# Redesigning a nanobody against the RelE toxin

The starting design was a nanobody of 120 residues that lay against its target mainly through its third binding loop, CDR3. The target was the addiction module toxin RelE from Bacteroidota. Every structure and binding outcome here came from computation, and nothing was measured.

Target sequence: MSYNVFVVPQFKKELKKLAKKYPSIKDDFTAFIKTIELNPKQGISLGNNCYKVRIAIQSKGKGKRGGARIITHFLVDKATVFLLSIYDKSSKNNLSKQELIELLKDIPD

Starting nanobody: QVQLVESGGGLVQAGGSLRLSCAASGSSITDFTMGWYRQAPGKQREVVATSTSDGSTNYADSVKGRFTISRDNDKNTVDLQMNNLKPEDTADYYCRARETVDDMIINTYWGQGTQVTVSS

A model of the two together, with the target as the first chain:
């Protein structure tokens, strides 16, 4: 089964910033979409049906460990995974619990 | 949020024709790339045909010349006309809507599917 993917406005802004910095980001993100559509619970659980997924940034050359992090939220009754935040590991440490709660407010009704 | 509902599937003899329809609601499909995908039992889902917002269409090699995708932005529908059907066209057929900005996929939505069975 393939699931819907919805990108919240904050994620879109962050993705555009990464696209300016890393030429490969369009292809990297496209590849990620194909995986998350099939496996919406991939990554490490953060609670509240949220997950942290590591993806490689090919033009950065550091594999998944040194790439980007994507914060997701899966709503099973809507068959939809929401993409809440994307950030470069080198520019941001771990996401706090309060930050996660704020991100969840961006999910449309 | 966009919802997609497919219809028009069924059983048809080889050589026959079938028209699938995908009705969209919640948002206009005008700026979406619409597509039809299919999945045979035990196989991965594959693209059959796409219709981009600029009017371009693309087809899988296996269906070129036999299938035609058409969209109607006023009715908010996208159809797949399937002619000269073969048993290997047997699959669940899914409608997909993709929203892209600057060549990046932002949102993607799937229908629940409609079954097509082509008998010999």
């Amino acid at each position: 089964m393939s699931y819907n993917v919805f990108v919240v406005p904050q994620f879109k802004k962050e993705l555009k910033k990464l696209a300016k910095k890393y030429p490969s980001i369009k292809d990297d993100f496209t590849a990620f979409i194909k995986t998350i559509e099939l496996n919406p619970k991939q990554g490490i659980s953060l609670g509240n049906n949220c997950y942290k997924v590591r993806i490689a940034i090919q033009s950065k050359g550091k594999g998944k460990r040194g790439g980007a992090r994507i914060i997701t939220h899966f709503l099973v009754d809507k068959a939809t995974v929401f993409l809440l935040s994307i950030y470069d590991k080198s520019s941001k440490n771990n996401l706090s619990k309060q930050e996660l709660i704020e991100l969840l407010k961006d999910i449309p009704d | 949020q966009v919802q997609l509902v497919e219809s028009g599937g069924g059983l048809v003899q080889a050589g026959g024709s079938l028209r699938l329809s995908c009705a969209a609601s919640g948002s206009s499909i005008t700026d979406f790339t619409m597509g039809w995908y299919r999945q045979a039992p035990g196989k991965q889902r594959e693209v059959v045909a796409t219709s981009t917002s600029d009017g371009s269409t693309n087809y899988a090699d296996s269906v070129k010349g036999r299938f035609t995708i058409s969209r109607d932005n006023d009715k908010n529908t996208v159809d797949l006309q399937m002619n000269n059907l073969k048993p290997e066209d047997t699959a669940d057929y899914y409608c997909r809507a993709r929203e892209t900005v600057d060549d990046m996929i932002i949102n993607t939505y799937w229908g629940q599917g409609t079954q097509v069975t082509v008998s010999s």

Residues are numbered sequentially along each chain, without an antibody numbering scheme. The nanobody's Ile106 and Thr108 paired backbone to backbone with Val7 and Val5 on a target strand, while its Asp103 and Met104 rested against the target's helices. From the framework, Arg45 and Trp110 reached the start of the target chain. Each step altered the best design so far and was compared with it.

Step 1. We began with Asp102Ala in CDR3, where the aspartate made a backbone hydrogen bond to the target's Lys26. With this change, predicted affinity fell. The variant could not be placed reliably on the target. Alanine keeps its backbone, so the missing side chain may have mattered for loop shape or for attraction to nearby lysines.

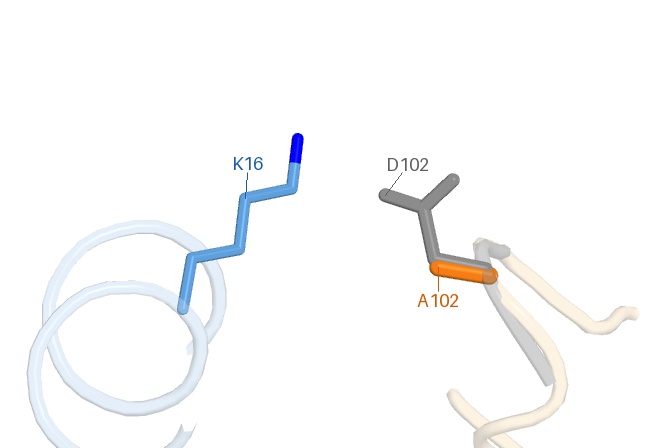
Asp102Ala beside target Lys16, with the old side chain gray, the new one orange and the target's residues blue. In every panel, a dashed line is a polar contact in that particular model; the text follows the consensus of the predictions, so the two can differ.

Step 2. Tyr109Arg replaced a ring at the end of CDR3 that lay against the target's Asn4 and Phe6. The variant showed essentially unchanged binding in the prediction and was set aside. Arginine kept the Asn4 contact but lost Phe6, suggesting that the ring contributed little there.

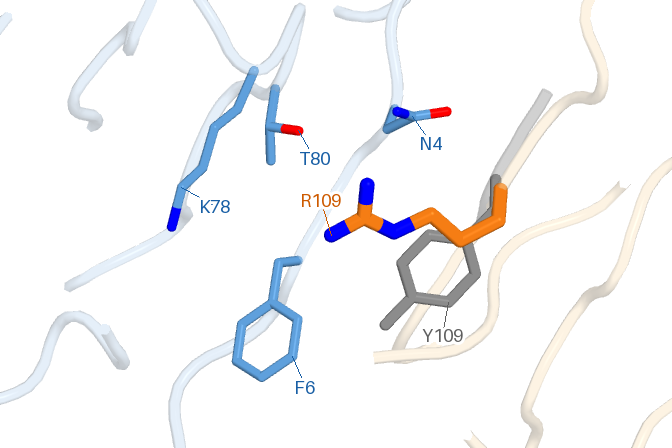
Tyr109Arg with target Asn4, Phe6, Lys78 and Thr80.

Step 3. Asp103Trp altered a residue that leaned on the target's Lys26 and formed a salt bridge with it. Adding it was expected to make little difference to binding, so aspartate stayed. Tryptophan spread across target Leu15, Ala19 and Lys26. The new nonpolar contact may have offset the loss of the salt bridge and of hydrogen bonds elsewhere in the loop.

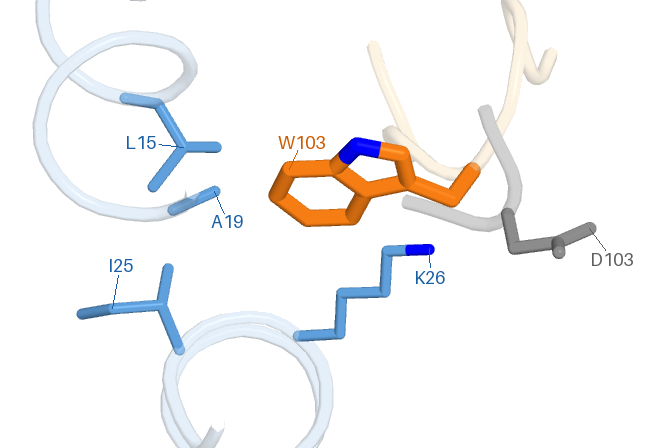
Asp103Trp with target Leu15, Ala19, Ile25 and Lys26.

Step 4. Ile106Val shortened a residue that paired with the backbone of target Val7 and nestled against Val7 and Lys12. Predicted affinity stayed put, and isoleucine was retained. Valine preserved all those contacts, so a slightly smaller hydrophobic side chain apparently sufficed.

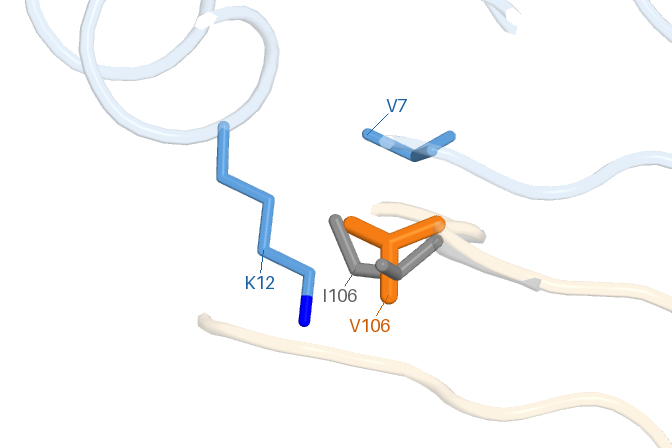
Ile106Val with target Val7 and Lys12.

Step 5. Next door, Asn107Val replaced a residue that touched the target's Phe6 and hydrogen-bonded to its Val7 backbone. This variant showed much the same modelled binding and was not kept. Valine still met Phe6 but gave up the hydrogen bond, which therefore seemed dispensable.

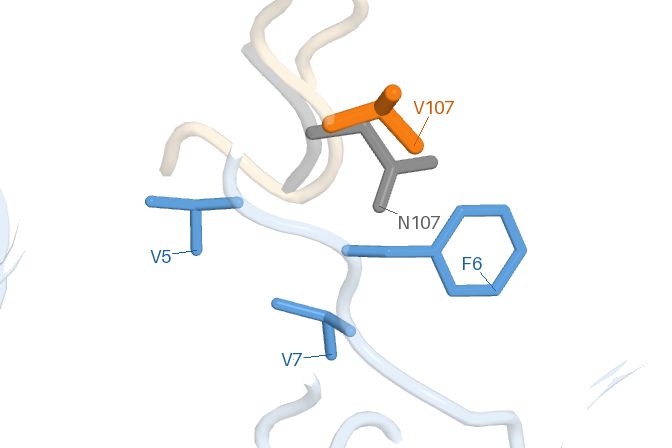
Asn107Val with target Val5, Phe6 and Val7.

Step 6. Ile105Leu reshaped a CDR3 side chain that only grazed the target's Phe29 and Thr30. The swap was predicted to leave binding no different, and we kept isoleucine. Leucine merely brushed Phe29, as might be expected of a similar side chain with little surface to cover.

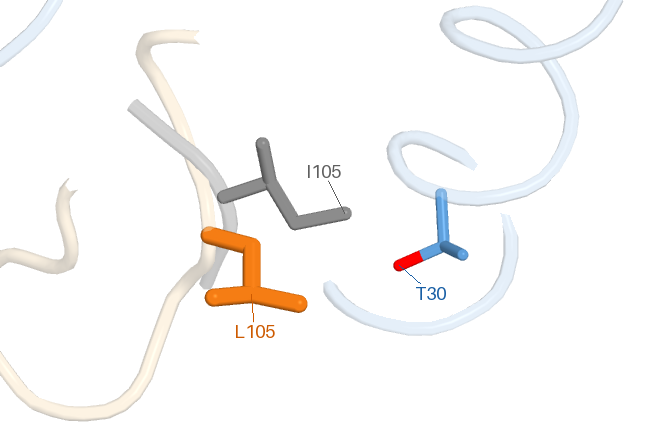
Ile105Leu beside target Thr30.

Step 7. Tyr109Ser returned to the ring lying on target Asn4 and Phe6. With serine there, computed affinity held steady, leaving the starting design in place. Serine scarcely reached Asn4. Together with the arginine result, this suggested that the position tolerated very different side chains.

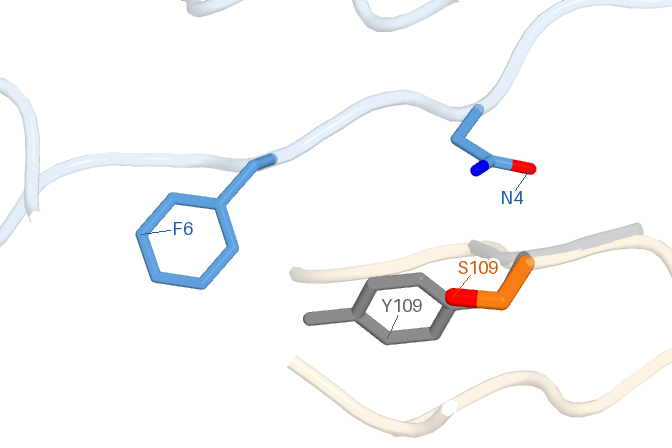
Tyr109Ser with target Asn4 and Phe6.

Step 8. Asn107Glu put a negative charge in place of the asparagine that contacted target Phe6 and the Val7 backbone. The variant showed far better predicted binding and became the best design so far. Glutamate kept Phe6 and lost the hydrogen bond, while the nanobody's Met104 gained contact with target Phe29. Valine had lost the same bond without benefit, so charge may have helped on this lysine-rich target. No salt bridge from Glu107 appeared, however, and the contacts did not explain so large a gain.

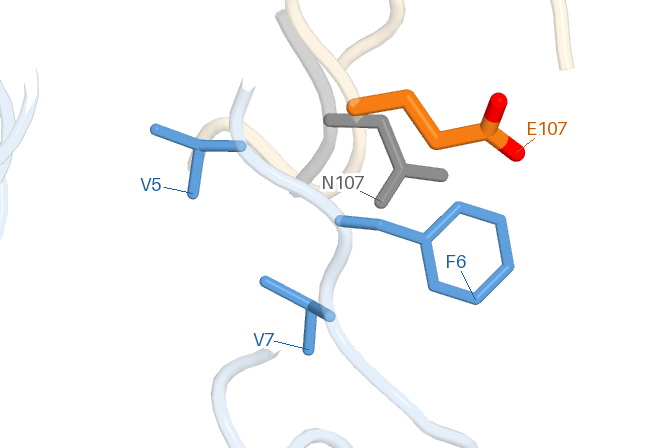
Asn107Glu with target Val5, Phe6 and Val7.

Step 9. Val101Ile enlarged a CDR3 residue that just skimmed the target's Lys16. Adding it was expected to make binding far weaker, and it was dropped. Isoleucine pressed against target Lys12, but the nanobody's Ile106 lost both its backbone pairing and its packing with Val7. The extra bulk probably shifted the loop along the strand.

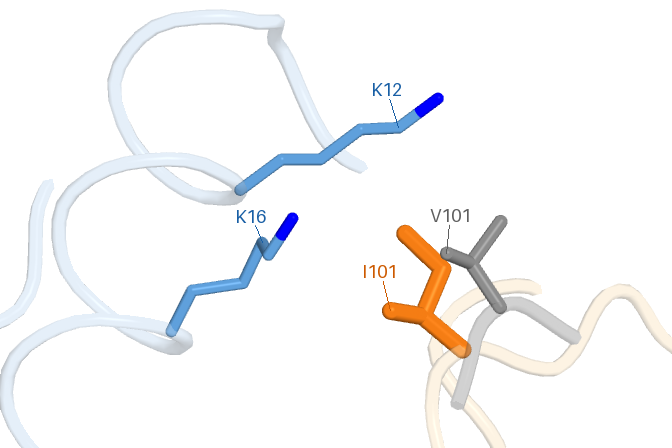
Val101Ile with target Lys12 and Lys16.

Step 10. Arg96Tyr, at the base of CDR3, replaced the arginine that formed a salt bridge with the target's Glu37. Predicted affinity dropped sharply, so arginine stayed. No dependable bound arrangement emerged. A neutral ring cannot supply the positive charge, and the salt bridge may have helped anchor the loop.

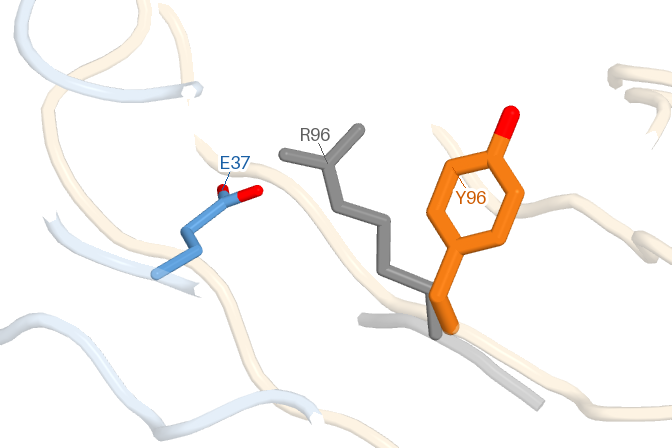
Arg96Tyr with target Glu37.

Step 11. Ile106Ser put a small polar residue where isoleucine had paired with target Val7 and covered Val7 and Lys12. The variant showed much poorer computed binding and was rejected. Its position on the target was uncertain. Since valine had been tolerated earlier, the likely cause was loss of hydrophobic cover beside the paired backbones.

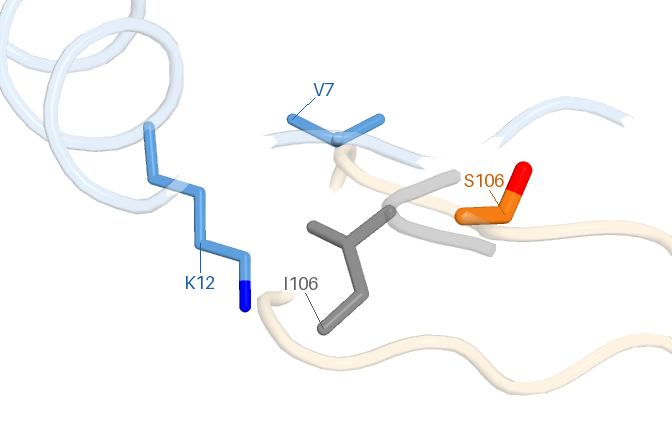
Ile106Ser with target Val7 and Lys12.

Step 12. Arg96Tyr came back alongside Thr108Ser. The arginine had bridged to target Glu37, and the threonine had paired with and rested on Val5. Together they were predicted to weaken binding greatly, and neither was kept. Ser108 held the backbone pairing and hydrogen-bonded to Glu37, while Tyr96 found no lasting contact. The nanobody's Arg98 took over the salt bridge, but its Trp110 lost a hydrogen bond to Glu37. Given step 10, the tyrosine was the likelier cause.

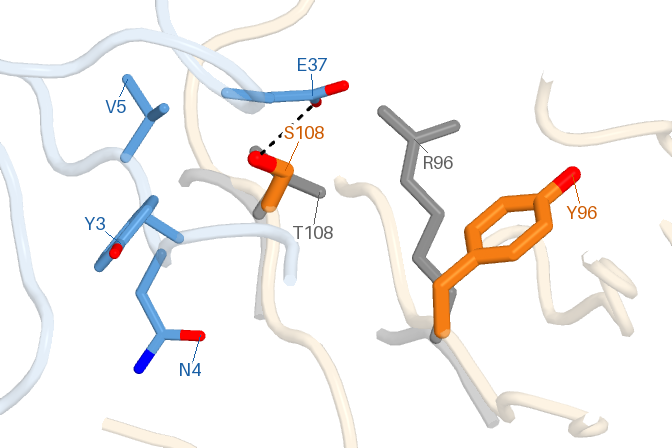
Thr108Ser and Arg96Tyr with target Tyr3, Asn4, Val5 and Glu37.

Step 13. Met104Phe changed the CDR3 residue that sat against the target's Leu15, Lys26 and Phe29. With phenylalanine, predicted affinity rose, giving a new best design so far. The ring kept those contacts and added Ala19 and Ile25. A broad, rigid, nonpolar side chain seemed to fill this hydrophobic patch between the helices more fully.

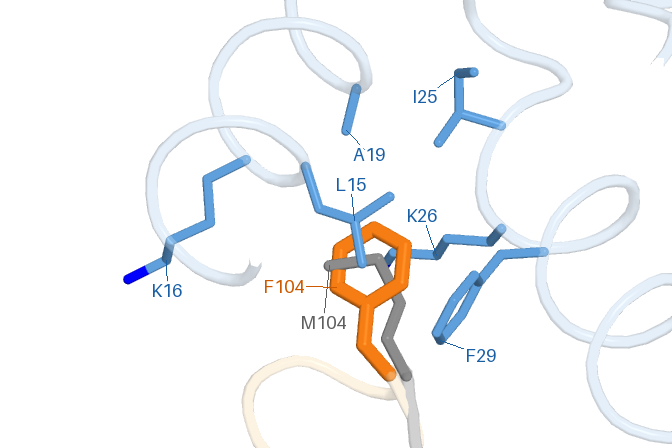
Met104Phe with target Leu15, Lys16, Ala19, Ile25, Lys26 and Phe29.

Step 14. Phe104Tyr and Glu107Arg altered both the ring in that patch and the glutamate beside target Phe6. The double variant showed poorer modelled binding and was discarded. Tyr104 touched Leu15, Lys16 and Lys26 but lost Ala19, Ile25 and Phe29. Arg107 still met Phe6, and the salt bridge to Glu37 passed from the nanobody's Arg96 to Arg98. A hydroxyl in a nonpolar site or the reversed charge could have been responsible; neither was tested alone.

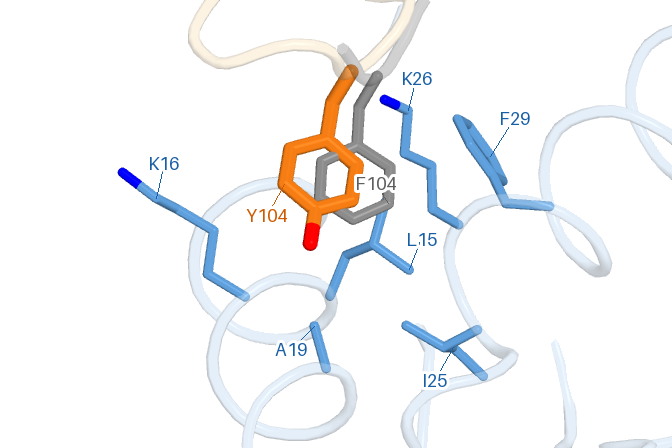
Phe104Tyr with target Leu15, Lys16, Ala19, Ile25, Lys26 and Phe29.

Step 15. Asp102Trp came with Ile106Val. By now the aspartate formed a salt bridge with target Lys16, and the isoleucine paired with and lay against Val7. The pair was expected to make binding far weaker, and both were left behind. The model offered no trustworthy placement. Valine had been harmless in the starting design whereas replacing Asp102 had not, which pointed toward the tryptophan without proving it.

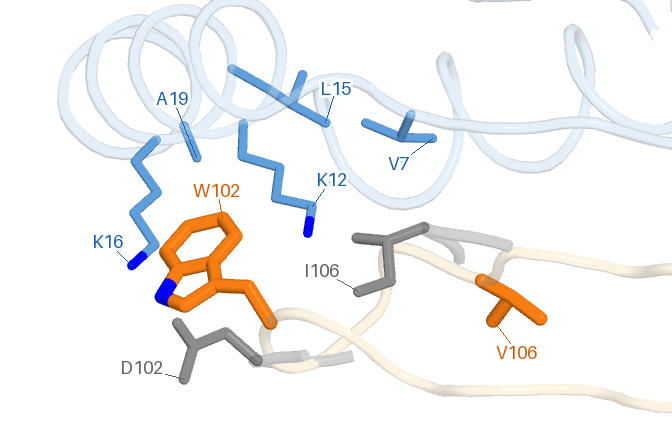
Ile106Val and Asp102Trp with target Val7, Lys12, Leu15, Lys16 and Ala19.

Step 16. Glu99Leu changed a CDR3 residue that had no consistent contact with the target. Computed affinity increased, and this became the best design so far. Leucine made no lasting contact either, although the nanobody's Gln1 now touched target Phe6. An effect on loop shape was possible, but the contacts offered no clear explanation.

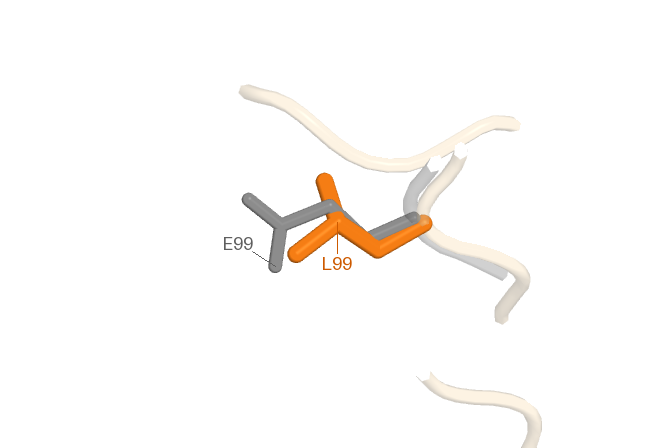
Glu99Leu, with no target residue close enough to be drawn.

Step 17. Ile106Tyr and Thr108Ser changed the residues paired with target Val7 and Val5. Both also leaned on those valines, and the threonine touched and hydrogen-bonded to Glu37. The variant showed better predicted binding, and both changes were carried forward. The backbone pairing survived, Tyr106 covered Val7 and Lys12, and Ser108 kept the hydrogen bond to Glu37, although the nanobody's Asp102 lost its bridge to Lys16. The ring may have suited the lysine's long hydrocarbon stem, but neither change could be credited alone.

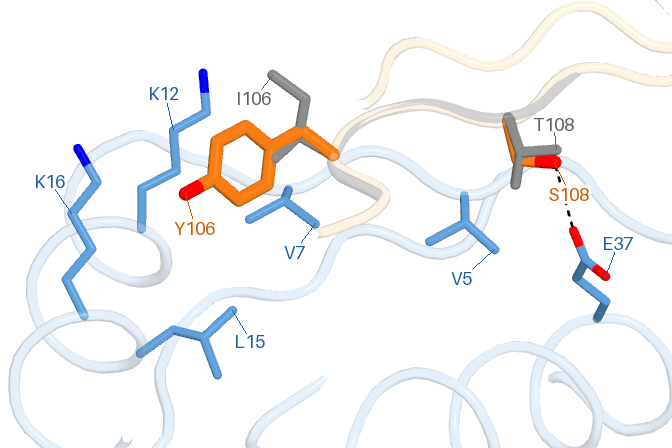
Ile106Tyr and Thr108Ser with target Val5, Val7, Lys12, Leu15, Lys16 and Glu37.

Step 18. Tyr106Glu replaced the ring that covered target Val7 and Lys12 and whose backbone paired with Val7. Adding it was predicted to make binding much weaker, so tyrosine stayed. Glutamate lost the pairing and only brushed Val7, Phe29 and Ile33, while the nanobody's Phe104 slipped off Ile25. As with serine, the site appeared to need nonpolar surface, even with a lysine nearby.

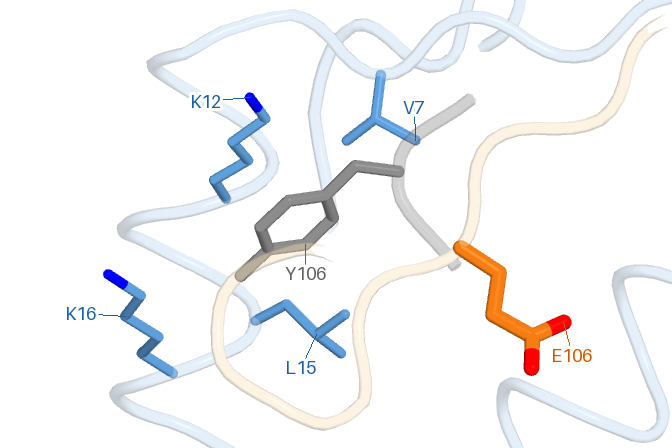
Tyr106Glu with target Val7, Lys12, Leu15 and Lys16.

Step 19. Ile105Gln was combined with Tyr109His. The isoleucine had lightly touched target Val7, Phe29 and Ile33, and the tyrosine had rested on Asn4. With both changes, predicted affinity fell steeply, and neither was kept. Gln105 hydrogen-bonded to Glu37, His109 hardly reached Asn4 and Phe6, and the nanobody's Phe104 lost Ala19 and Ile25. Position 109 had been tolerant before, so the polar glutamine may have drawn the loop out of place, though it was not tested alone.

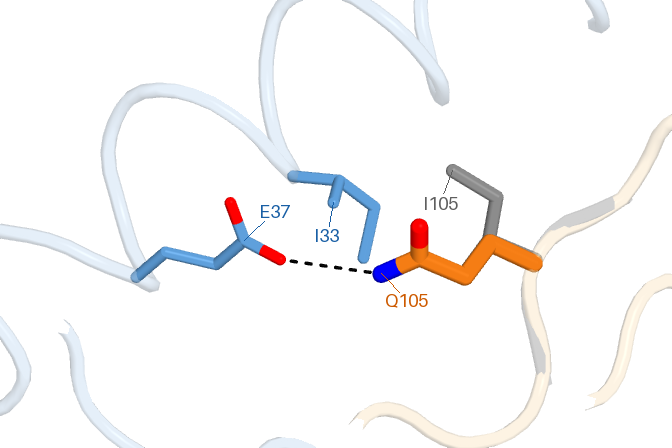
Ile105Gln with target Ile33 and Glu37.

The best design overall came from step 17 and carried Glu99Leu, Met104Phe, Ile106Tyr, Asn107Glu and Thr108Ser. It was predicted to bind far better than the starting design, with a confidently modelled interface.

Final nanobody: QVQLVESGGGLVQAGGSLRLSCAASGSSITDFTMGWYRQAPGKQREVVATSTSDGSTNYADSVKGRFTISRDNDKNTVDLQMNNLKPEDTADYYCRARLTVDDFIYESYWGQGTQVTVSS

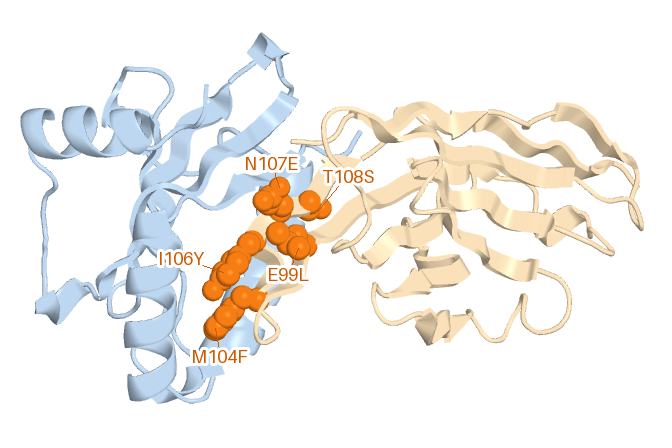
The whole final complex, with the target pale blue, the nanobody pale orange and the side chains that differ from the start as orange spheres.

So what did this target want from a binder? The predictions favored a CDR3 paired through positions 106 and 108 with the backbone of target Val7 and Val5. Position 106 needed a hydrophobic or aromatic side chain, and 108 worked with a small hydroxyl-bearing one near target Glu37. They also favored phenylalanine at 104 in the patch around target Leu15, Ala19, Ile25 and Phe29, arginine at 96 facing Glu37, and glutamate at 107. Leucine at 99 and aspartate at 102 were preferred for less certain reasons, while 103 and 109 tolerated the single changes tried.

The predictions argued against serine or glutamate at 106, extra bulk at 101, and giving up Arg96 or Asp102. Tyrosine at 104, arginine at 107 and glutamine at 105 also deserved caution, although each was seen only alongside another change.